Q: The target is a yeast ubiquitin-related modifier 1: MGIKVKVEFLGGLDVISNGVREHKCEVPLEEGEATMIDLIKYITATIISDPKDVPVFIEEGTVRPGILVLINDTDWELEGMEDYVVESGDVLTFTSTLHGG

The starting minibinder is: MTEAERREVEKRIEIVARFLAFLQTTLAALAGDPGDRNLQHDARVLQRVYDKQLAGYRALVRMLQ

Co-folded model of the target and the binder:
Amino acid sequence: MGIKVKVEFLGGLDVISNGVREHKCEVPLEEGEATMIDLIKYITATIISDPKDVPVFIEEGTVRPGILVLINDTDWELEGMEDYVVESGDVLTFTSTLHGG
Amino acid sequence: MTEAERREVEKRIEIVARFLAFLQTTLAALAGDPGDRNLQHDARVLQRVYDKQLAGYRALVRMLQ
């Protein structure tokens, strides 16, 4: 009962998930759909195990500005960012960058 | 092409250009750690993404010519 996607952590970001770089996820539906913000909440609640790692991934309710976010190899800015409606089989990639911030 | 369509293409070009620049910086940073097999894998993945997005960028630019 959810949207099945793959979540990838690149650039050393897998530290937030104990070194697990790929995750097959089933994102719960909210009124028949799941959005990118729903996926972000799922990652925070289910994949990040140590609360001290949350600030590595999240800032002000969304991914930290220094993280590159890809939806099927496309910059999420082109797809609607937090409002993107996730589709079954999507690959969501999060990469930490040295521009960090 | 309408004026609105042209502006939308130009906006997408700007977004992709910034994304490509960000990817180049990221790739350079990953190359600085050549002994880390995971980071080398990540560099290969992101290089593929860069090449694909560059092709898309070029296609968008051609729409304006």
């Amino acid at each position: 009962m959810g949207i099945k996607v793959k979540v990838e952590f690149l650039g050393g970001l897998d530290v937030i998930s104990n070194g697990v770089r790929e995750h097959k996820c089933e994102v719960p539906l909210e009124e028949g759909e799941a959005t990118m913000i729903d996926l972000i909440k799922y990652i925070t609640a289910t994949i990040i195990s140590d609360p001290k790692d949350v600030p590595v991934f999240i800032e002000e309710g969304t991914v930290r500005p220094g993280i590159l976010v890809l939806i099927n190899d496309t910059d999420w800015e082109l797809e609607g960012m937090e409002d993107y409606v996730v589709e079954s089989g999507d690959v969501l990639t999060f990469t930490s960058t040295l521009h960090g911030g | 092409m309408t004026e609105a369509e042209r502006r939308e293409v130009e906006k997408r070009i700007e977004i992709v250009a910034r994304f490509l620049a960000f990817l180049q910086t990221t790739l350079a940073a990953l190359a600085g750690d050549p002994g880390d097999r995971n980071l080398q894998h990540d560099a290969r993945v992101l290089q593929r993404v860069y090449d694909k997005q560059l092709a898309g960028y070029r296609a968008l630019v051609r729409m304006l010519q």

A: All structures and binding outcomes here are computer predictions, not measurements.

Q: The first candidate is I13A, in the binder's first helix, where Ile13 has no lasting contact with the target. Does it gain or lose affinity?

A: It gains predicted affinity and becomes the parent, the design on which further changes are made. Ala13 also stays clear of the target. Elsewhere, binder Lys11 now rests against target Glu77 and hydrogen-bonds to its backbone, binder Ile15 shifts from target Glu77 to Asp75, and binder Leu46 leaves target Leu10. The benefit seems indirect, perhaps from how the helices settle.

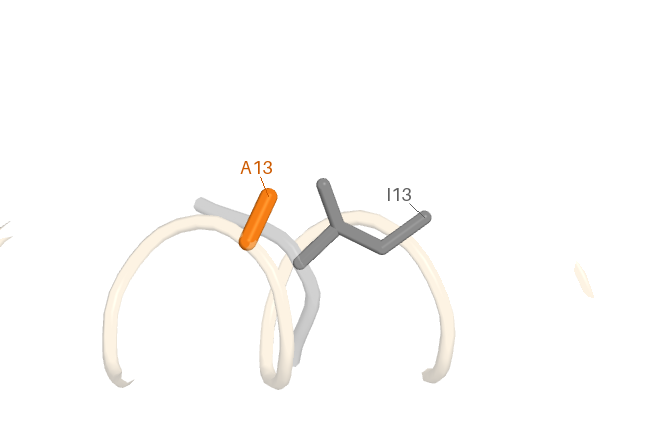
I13A, with the old binder laid onto the new pose, the old side chain gray and the new orange; target residues would be blue, but none is close enough to draw. These views use one predicted model apiece and draw its polar contacts as dashes; a bond that most other predictions lack is treated as absent in the text.

Q: Binder Arg18 touches target Leu68 and forms salt bridges with Asp75 and Glu77. Binder Phe22 covers target Leu68 and Thr95 through Thr97, and binder Leu39 meets target His99. Weaker or stronger with R18E/F22Q/L39F?

A: Weaker, as modelled, so the parent stays. Gln22 keeps its neighbours and adds hydrogen bonds to target Thr95, but Phe39 loses contact, and Glu18 puts a negative charge beside the target's Asp75 and Glu77. Repulsion is a plausible cause, though no change is isolated.

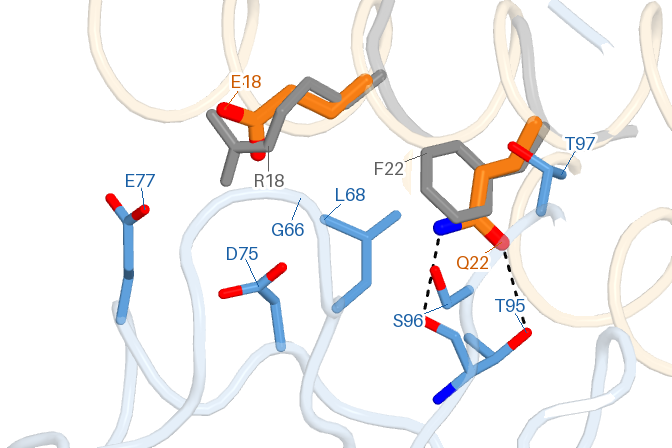
F22Q and R18E with target Leu68, Asp75, Glu77 and Thr95 through Thr97.

Q: Val49, in the binder's second helix, lies against target Leu70 and Asp73. Does V49H make a better or a worse binder?

A: A worse one, by prediction, and Val49 is kept. His49 touches the same residues, while binder Lys52 trades its hydrogen bond to target Thr74 for contact with Asp73. A larger, polar ring probably fits beside the target's leucine less well than compact valine.

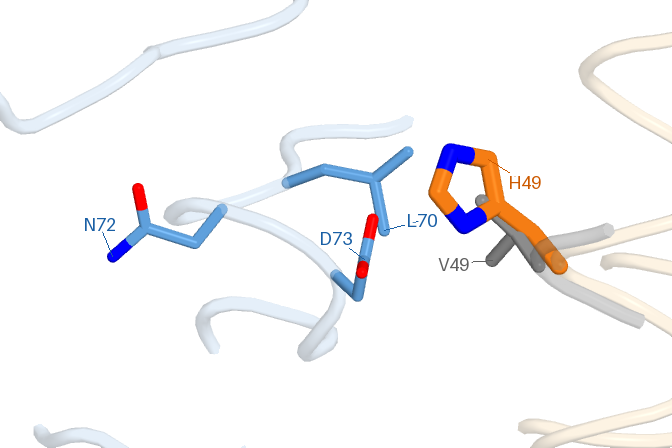
V49H beside target Leu70, Asn72 and Asp73.

Q: Binder Phe19 touches target Leu68, Leu70 and Asp75, sharing Leu68 with binder Phe22. Binder Asp42 lies against target Leu10, hydrogen-bonds to the Gly11 backbone and pairs with Arg21. Does F19I/F22I/D42L gain or lose affinity?

A: It loses computed affinity and is set aside. Ile19 only grazes target Leu68, Ile22 keeps just Leu68 and Thr97, and Leu42 retains Leu10 without either polar interaction. Losing the aspartate's bonds could be costly, but the three effects cannot be separated here.

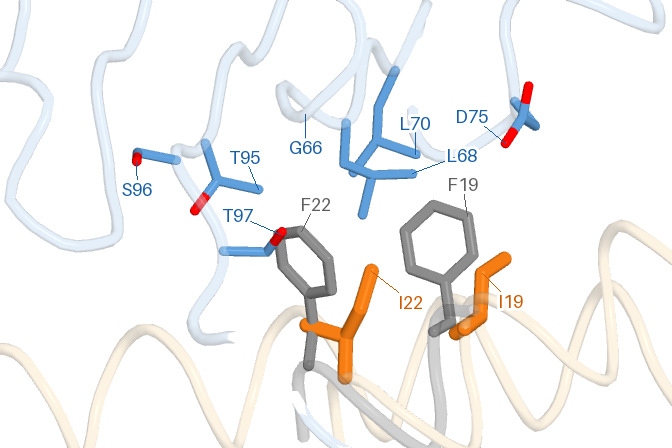
F19I and F22I with target Leu68, Leu70, Asp75 and Thr95 through Thr97.

Q: Gln53, in the binder's second helix, hydrogen-bonds to the backbone of target Asp73. Weaker or stronger with Q53H?

A: Stronger in the prediction, so Q53H joins I13A in the parent. His53 lies against target Thr74 and bonds to the backbone of Asp75 instead. Binder Arg12 and Lys52 also pick up target Leu78 and Asp73, respectively. Histidine may suit this loop because it offers a flat packing surface along with a hydrogen bond.

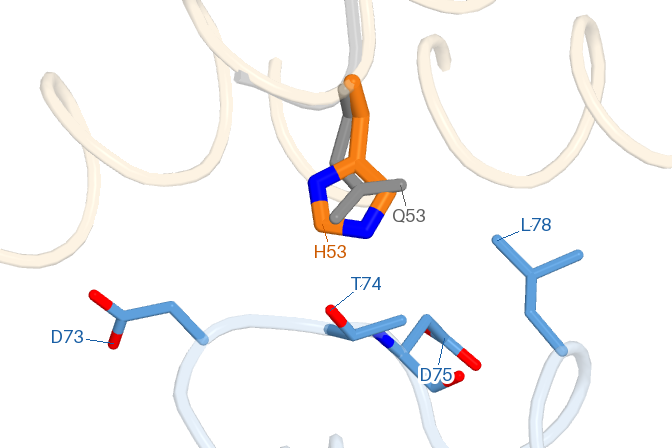
Q53H with target Asp73, Thr74, Asp75 and Leu78.

Q: Ala31, in the binder's first helix, has no regular partner on the target. Is the binder better or worse with A31R?

A: Neither; predicted binding is comparable, and the parent stays. Arg31 finds no partner either, which probably explains the tolerance. A new hydrogen bond from binder Thr26 to target His99 brings no evident benefit.

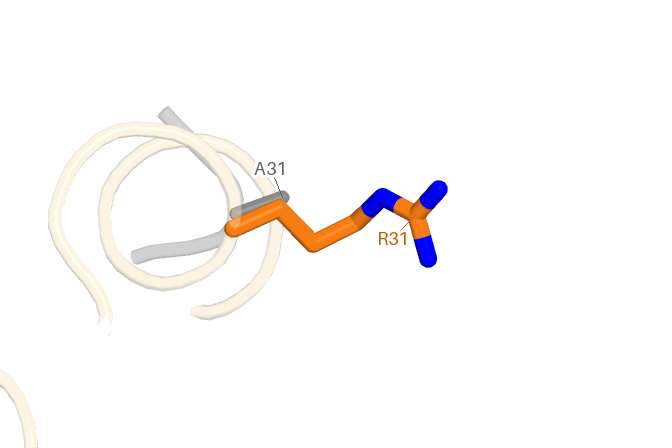
A31R, with no target residue near enough to draw.

Q: Binder Ile15 sits against target Asp75 and Leu78. Tell me whether I15K gains or loses affinity.

A: It loses modelled affinity, so Ile15 remains. Lys15 still touches target Leu78 and forms salt bridges with Asp75 and Glu77, but binder Lys11 and Arg18 lose their bonds to Glu77. The lysine may merely compete for an acid already engaged, while giving up a fully hydrophobic side chain beside Leu78.

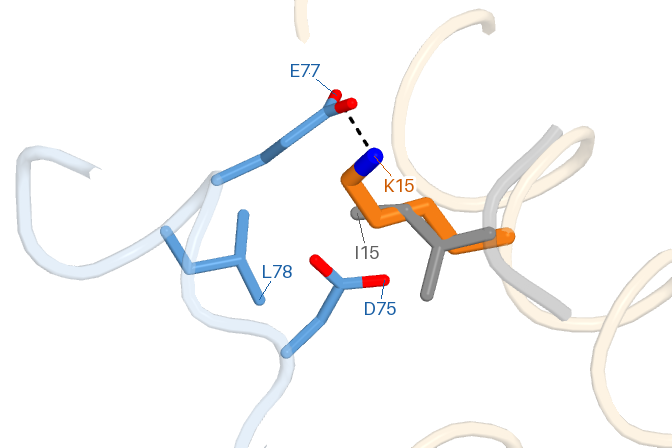
I15K facing target Asp75, Glu77 and Leu78.

Q: R18T replaces the binder arginine that touches target Leu68 and bridges to Asp75 and Glu77. Weaker or stronger?

A: Neither, by prediction, and the parent is unchanged. Thr18 keeps the Leu68 contact and drops both salt bridges. They apparently add little overall, as often happens when water can satisfy the same charges.

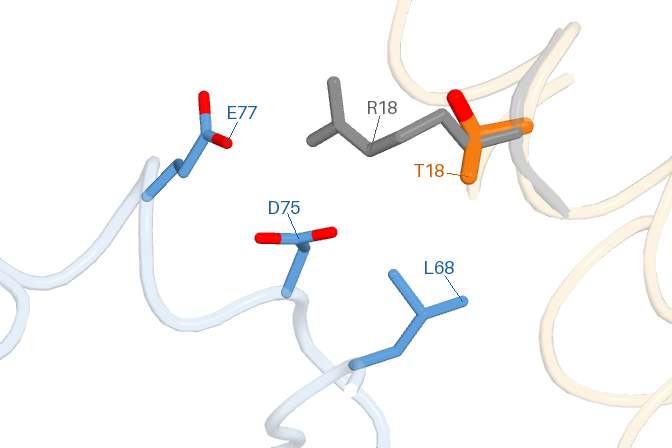
R18T near target Leu68, Asp75 and Glu77.

Q: Binder Thr26, in the first helix, leans on target His99. Would T26N give a better or a worse binder?

A: One expected to be comparable, so it is not adopted. Asn26 only brushes His99, suggesting that this contact carries little of the interface.

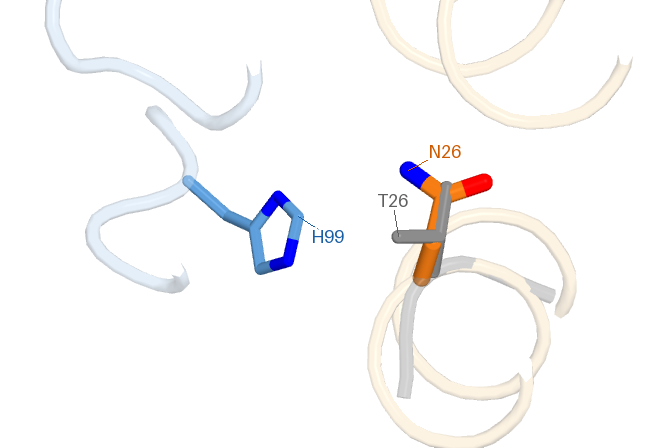
T26N beside target His99.

Q: Binder Asp42, in the second helix, engages target Leu10, the Gly11 backbone and Arg21. Does D42Y gain or lose affinity?

A: It loses a great deal of predicted affinity, and Asp42 stays. Tyr42 reaches target Leu10, Gly11, Thr95 and Leu98, with hydrogen bonds to Thr95 and the Ser96 backbone. However, the Gly11 bond and Arg21 salt bridge vanish, and binder Asn38 stops packing against Arg21. Broader contact apparently cannot replace a small, well-placed carboxylate.

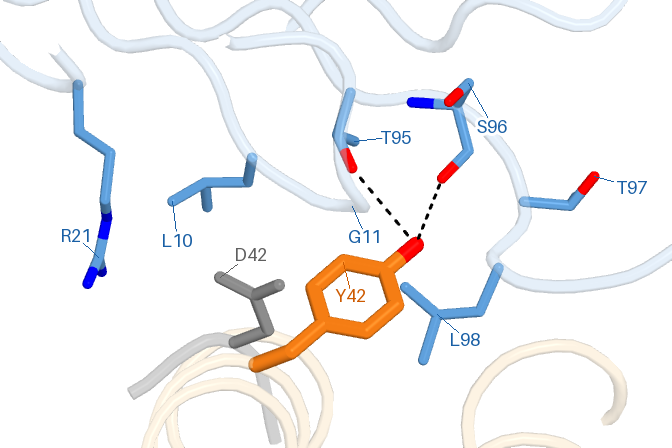
D42Y among target Leu10, Gly11, Arg21 and Thr95 through Leu98.

Q: Weaker or stronger with R18N, at the binder arginine contacting target Leu68, Asp75 and Glu77?

A: Neither, as computed, and the parent stands. Asn18 makes no salt bridges and hardly reaches Leu68. Two neutral replacements are now tolerated, so positive charge seems dispensable here.

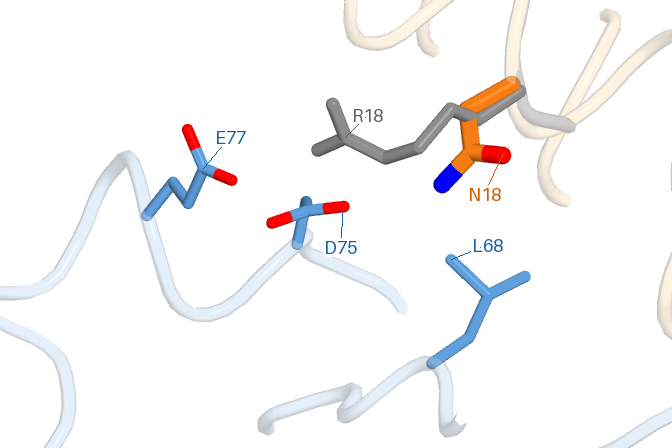
R18N with target Leu68, Asp75 and Glu77.

Q: I15L alters the binder isoleucine lying against target Asp75 and Leu78. Better binder or worse?

A: Neither; modelled binding is similar, and Ile15 is retained. Leu15 keeps both contacts. Set beside the lysine result, this suggests that hydrophobic character matters more than exact branching.

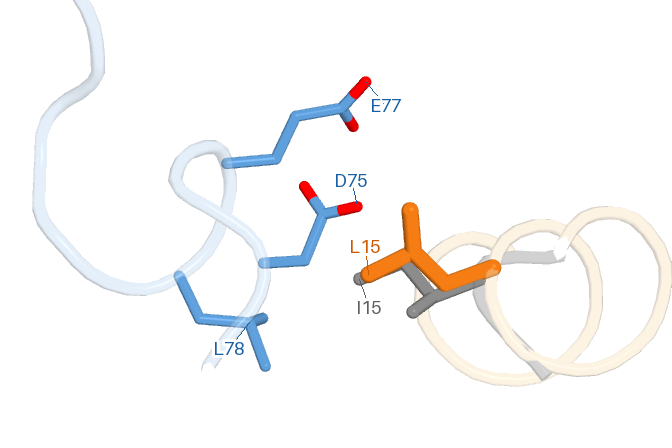
I15L beside target Asp75, Glu77 and Leu78.

Q: Binder Asn38, in the second helix, touches and hydrogen-bonds to target Arg21. Does N38D gain or lose affinity?

A: Predicted affinity is about the same, so the parent stays. Asp38 turns the hydrogen bond into a salt bridge. Since binder Asp42 already pairs with that arginine, a second acid may have little to add.

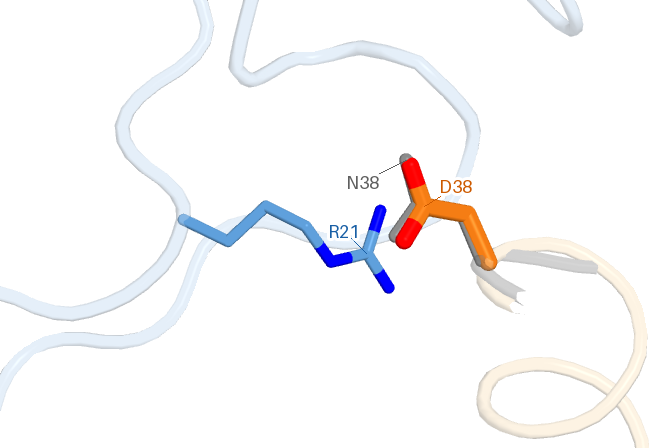
N38D facing target Arg21.

Q: Binder Lys11 touches target Glu77 and bonds to its backbone, binder His41 skims target Leu10 and Arg21, and binder Asp42 holds target Leu10, Gly11 and Arg21. Weaker or stronger with K11R/H41A/D42L?

A: Much weaker in the prediction, and none is carried forward. Arg11 keeps the backbone bond, and Ala41 scarcely meets target Arg21. Leu42 contacts target Leu10, Thr95 and Leu98 but forfeits the polar bonds, while binder Phe22 loses target Thr95 and Ser96. No change is isolated, although every candidate lacking Asp42 fares worse, making its loss the likeliest cause.

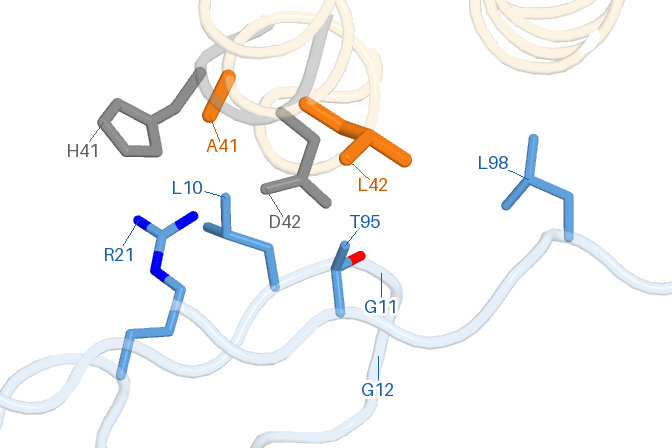
H41A and D42L with target Leu10, Gly11, Arg21, Thr95 and Leu98.

Q: Leu46, in the binder's second helix, has no consistent target contact in the parent. Does L46M make the binder better or worse?

A: Neither, by prediction, and Leu46 stays. Met46 reaches target Thr95, but the added contact may be too peripheral to matter.

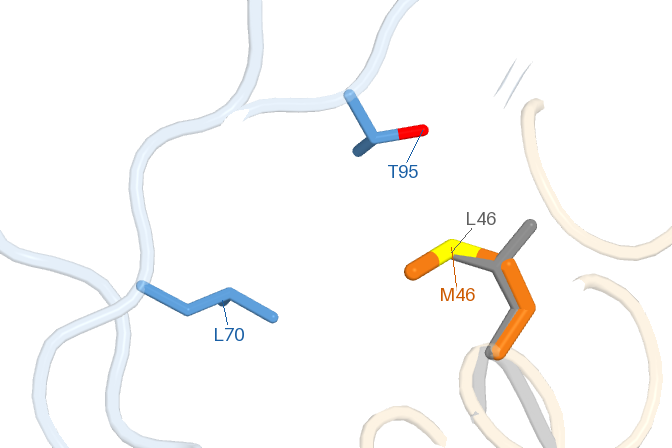
L46M near target Leu70 and Thr95.

Q: Binder Phe22 spreads over target Leu68, Thr95, Ser96 and Thr97. Tell me whether F22S gains or loses affinity.

A: Neither; computed affinity holds, and the parent is kept. Ser22 has only faint contact with Leu68 and Thr97. The contacts do not explain why so much packing can go without a penalty.

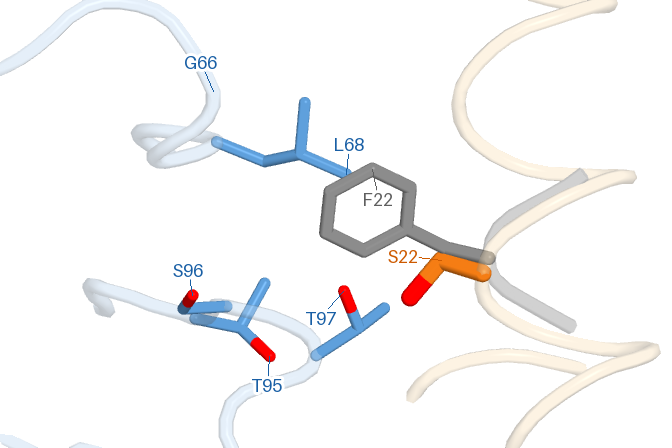
F22S with target Gly66, Leu68 and Thr95 through Thr97.

Q: T26Y enlarges the binder threonine resting on target His99. Weaker or stronger?

A: Neither, as modelled, so Thr26 remains. Tyr26 lies against target Gly11 and Leu98 and hydrogen-bonds to Thr95 and the backbones of Gly11 and Ser96. The cost of stripping water from these polar groups may cancel the new bonds.

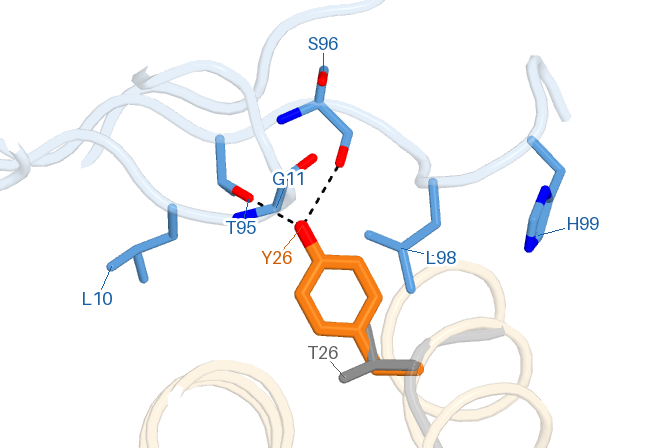
T26Y among target Gly11, Thr95, Ser96, Leu98 and His99.

Q: Binder Arg18 meets target Leu68, Asp75 and Glu77, binder Phe22 covers target Leu68 and Thr95 through Thr97, and binder Ala29 grazes target His99. Is R18K/F22Y/A29G a better or a worse binder?

A: It is predicted to be comparable, and the parent stays. Lys18 preserves the arginine's contacts, Tyr22 keeps target Leu68 and Thr97 and bonds to the Gly66 backbone, and Gly29 loses touch. These modest changes may each be neutral or may offset one another.

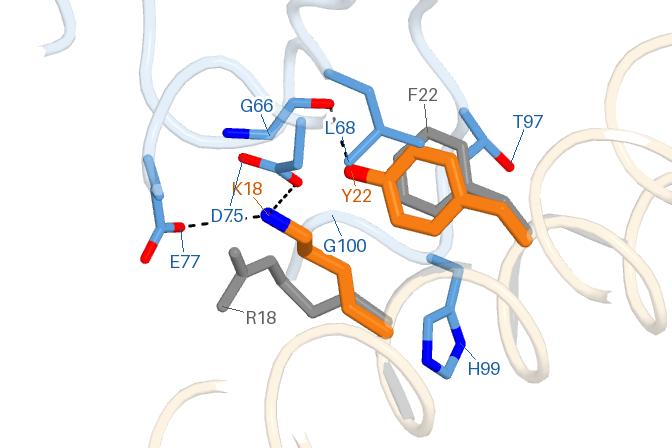
R18K and F22Y with target Gly66, Leu68, Asp75, Glu77 and Thr97.

Q: Binder Arg18 has those same partners, binder Phe19 touches target Leu68, Leu70 and Asp75, and binder Ala31 has no stable contact. Does R18T/F19I/A31R gain or lose affinity?

A: It gains predicted affinity and becomes the parent. Ile19 rests on target Leu68 alone, while Thr18 and Arg31 make no lasting contact. R18T and A31R are each neutral alone, which points to F19I or to the combination, but F19I is never tried singly and also appears in a losing candidate with D42L. The reduced contacts do not explain the gain.

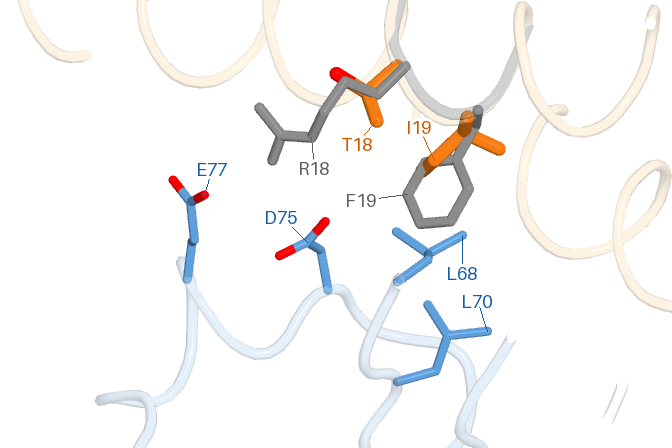
R18T and F19I with target Leu68, Leu70, Asp75 and Glu77.

Q: Which design is best overall?

A: The one carrying I13A/R18T/F19I/A31R/Q53H, predicted to bind far better than the start: MTEAERREVEKRAEIVATILAFLQTTLAALRGDPGDRNLQHDARVLQRVYDKHLAGYRALVRMLQ

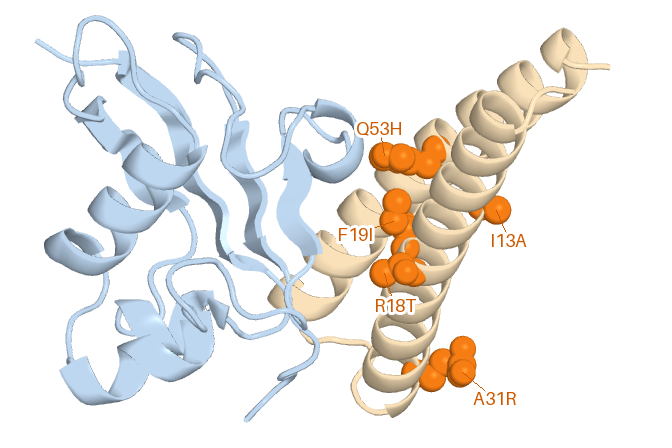
The final complex, with the target pale blue, the binder pale orange and side chains that differ from the start as orange spheres.

Q: What does this target want from a binder?

A: The predictions most clearly favor aspartate at binder position 42, pairing with target Arg21 and the Gly11 backbone. They also favor isoleucine or leucine at binder position 15 against target Leu78, compact valine at 49 against target Leu70, and histidine at 53 along target Thr74 and Asp75. In the binder's first helix, Ala13 is preferred despite making no contact, and Ile19 works against target Leu68 when accompanied by binder Thr18 and Arg31.

Binder positions 18, 22, 26, 31, 38 and 46 tolerate the single changes tried, and extra contacts there bring no predicted gain. The predictions argue against bulky or hydrophobic replacements for Asp42, lysine at 15, histidine at 49 and, less certainly, an acid at 18 facing the target's Asp75 and Glu77.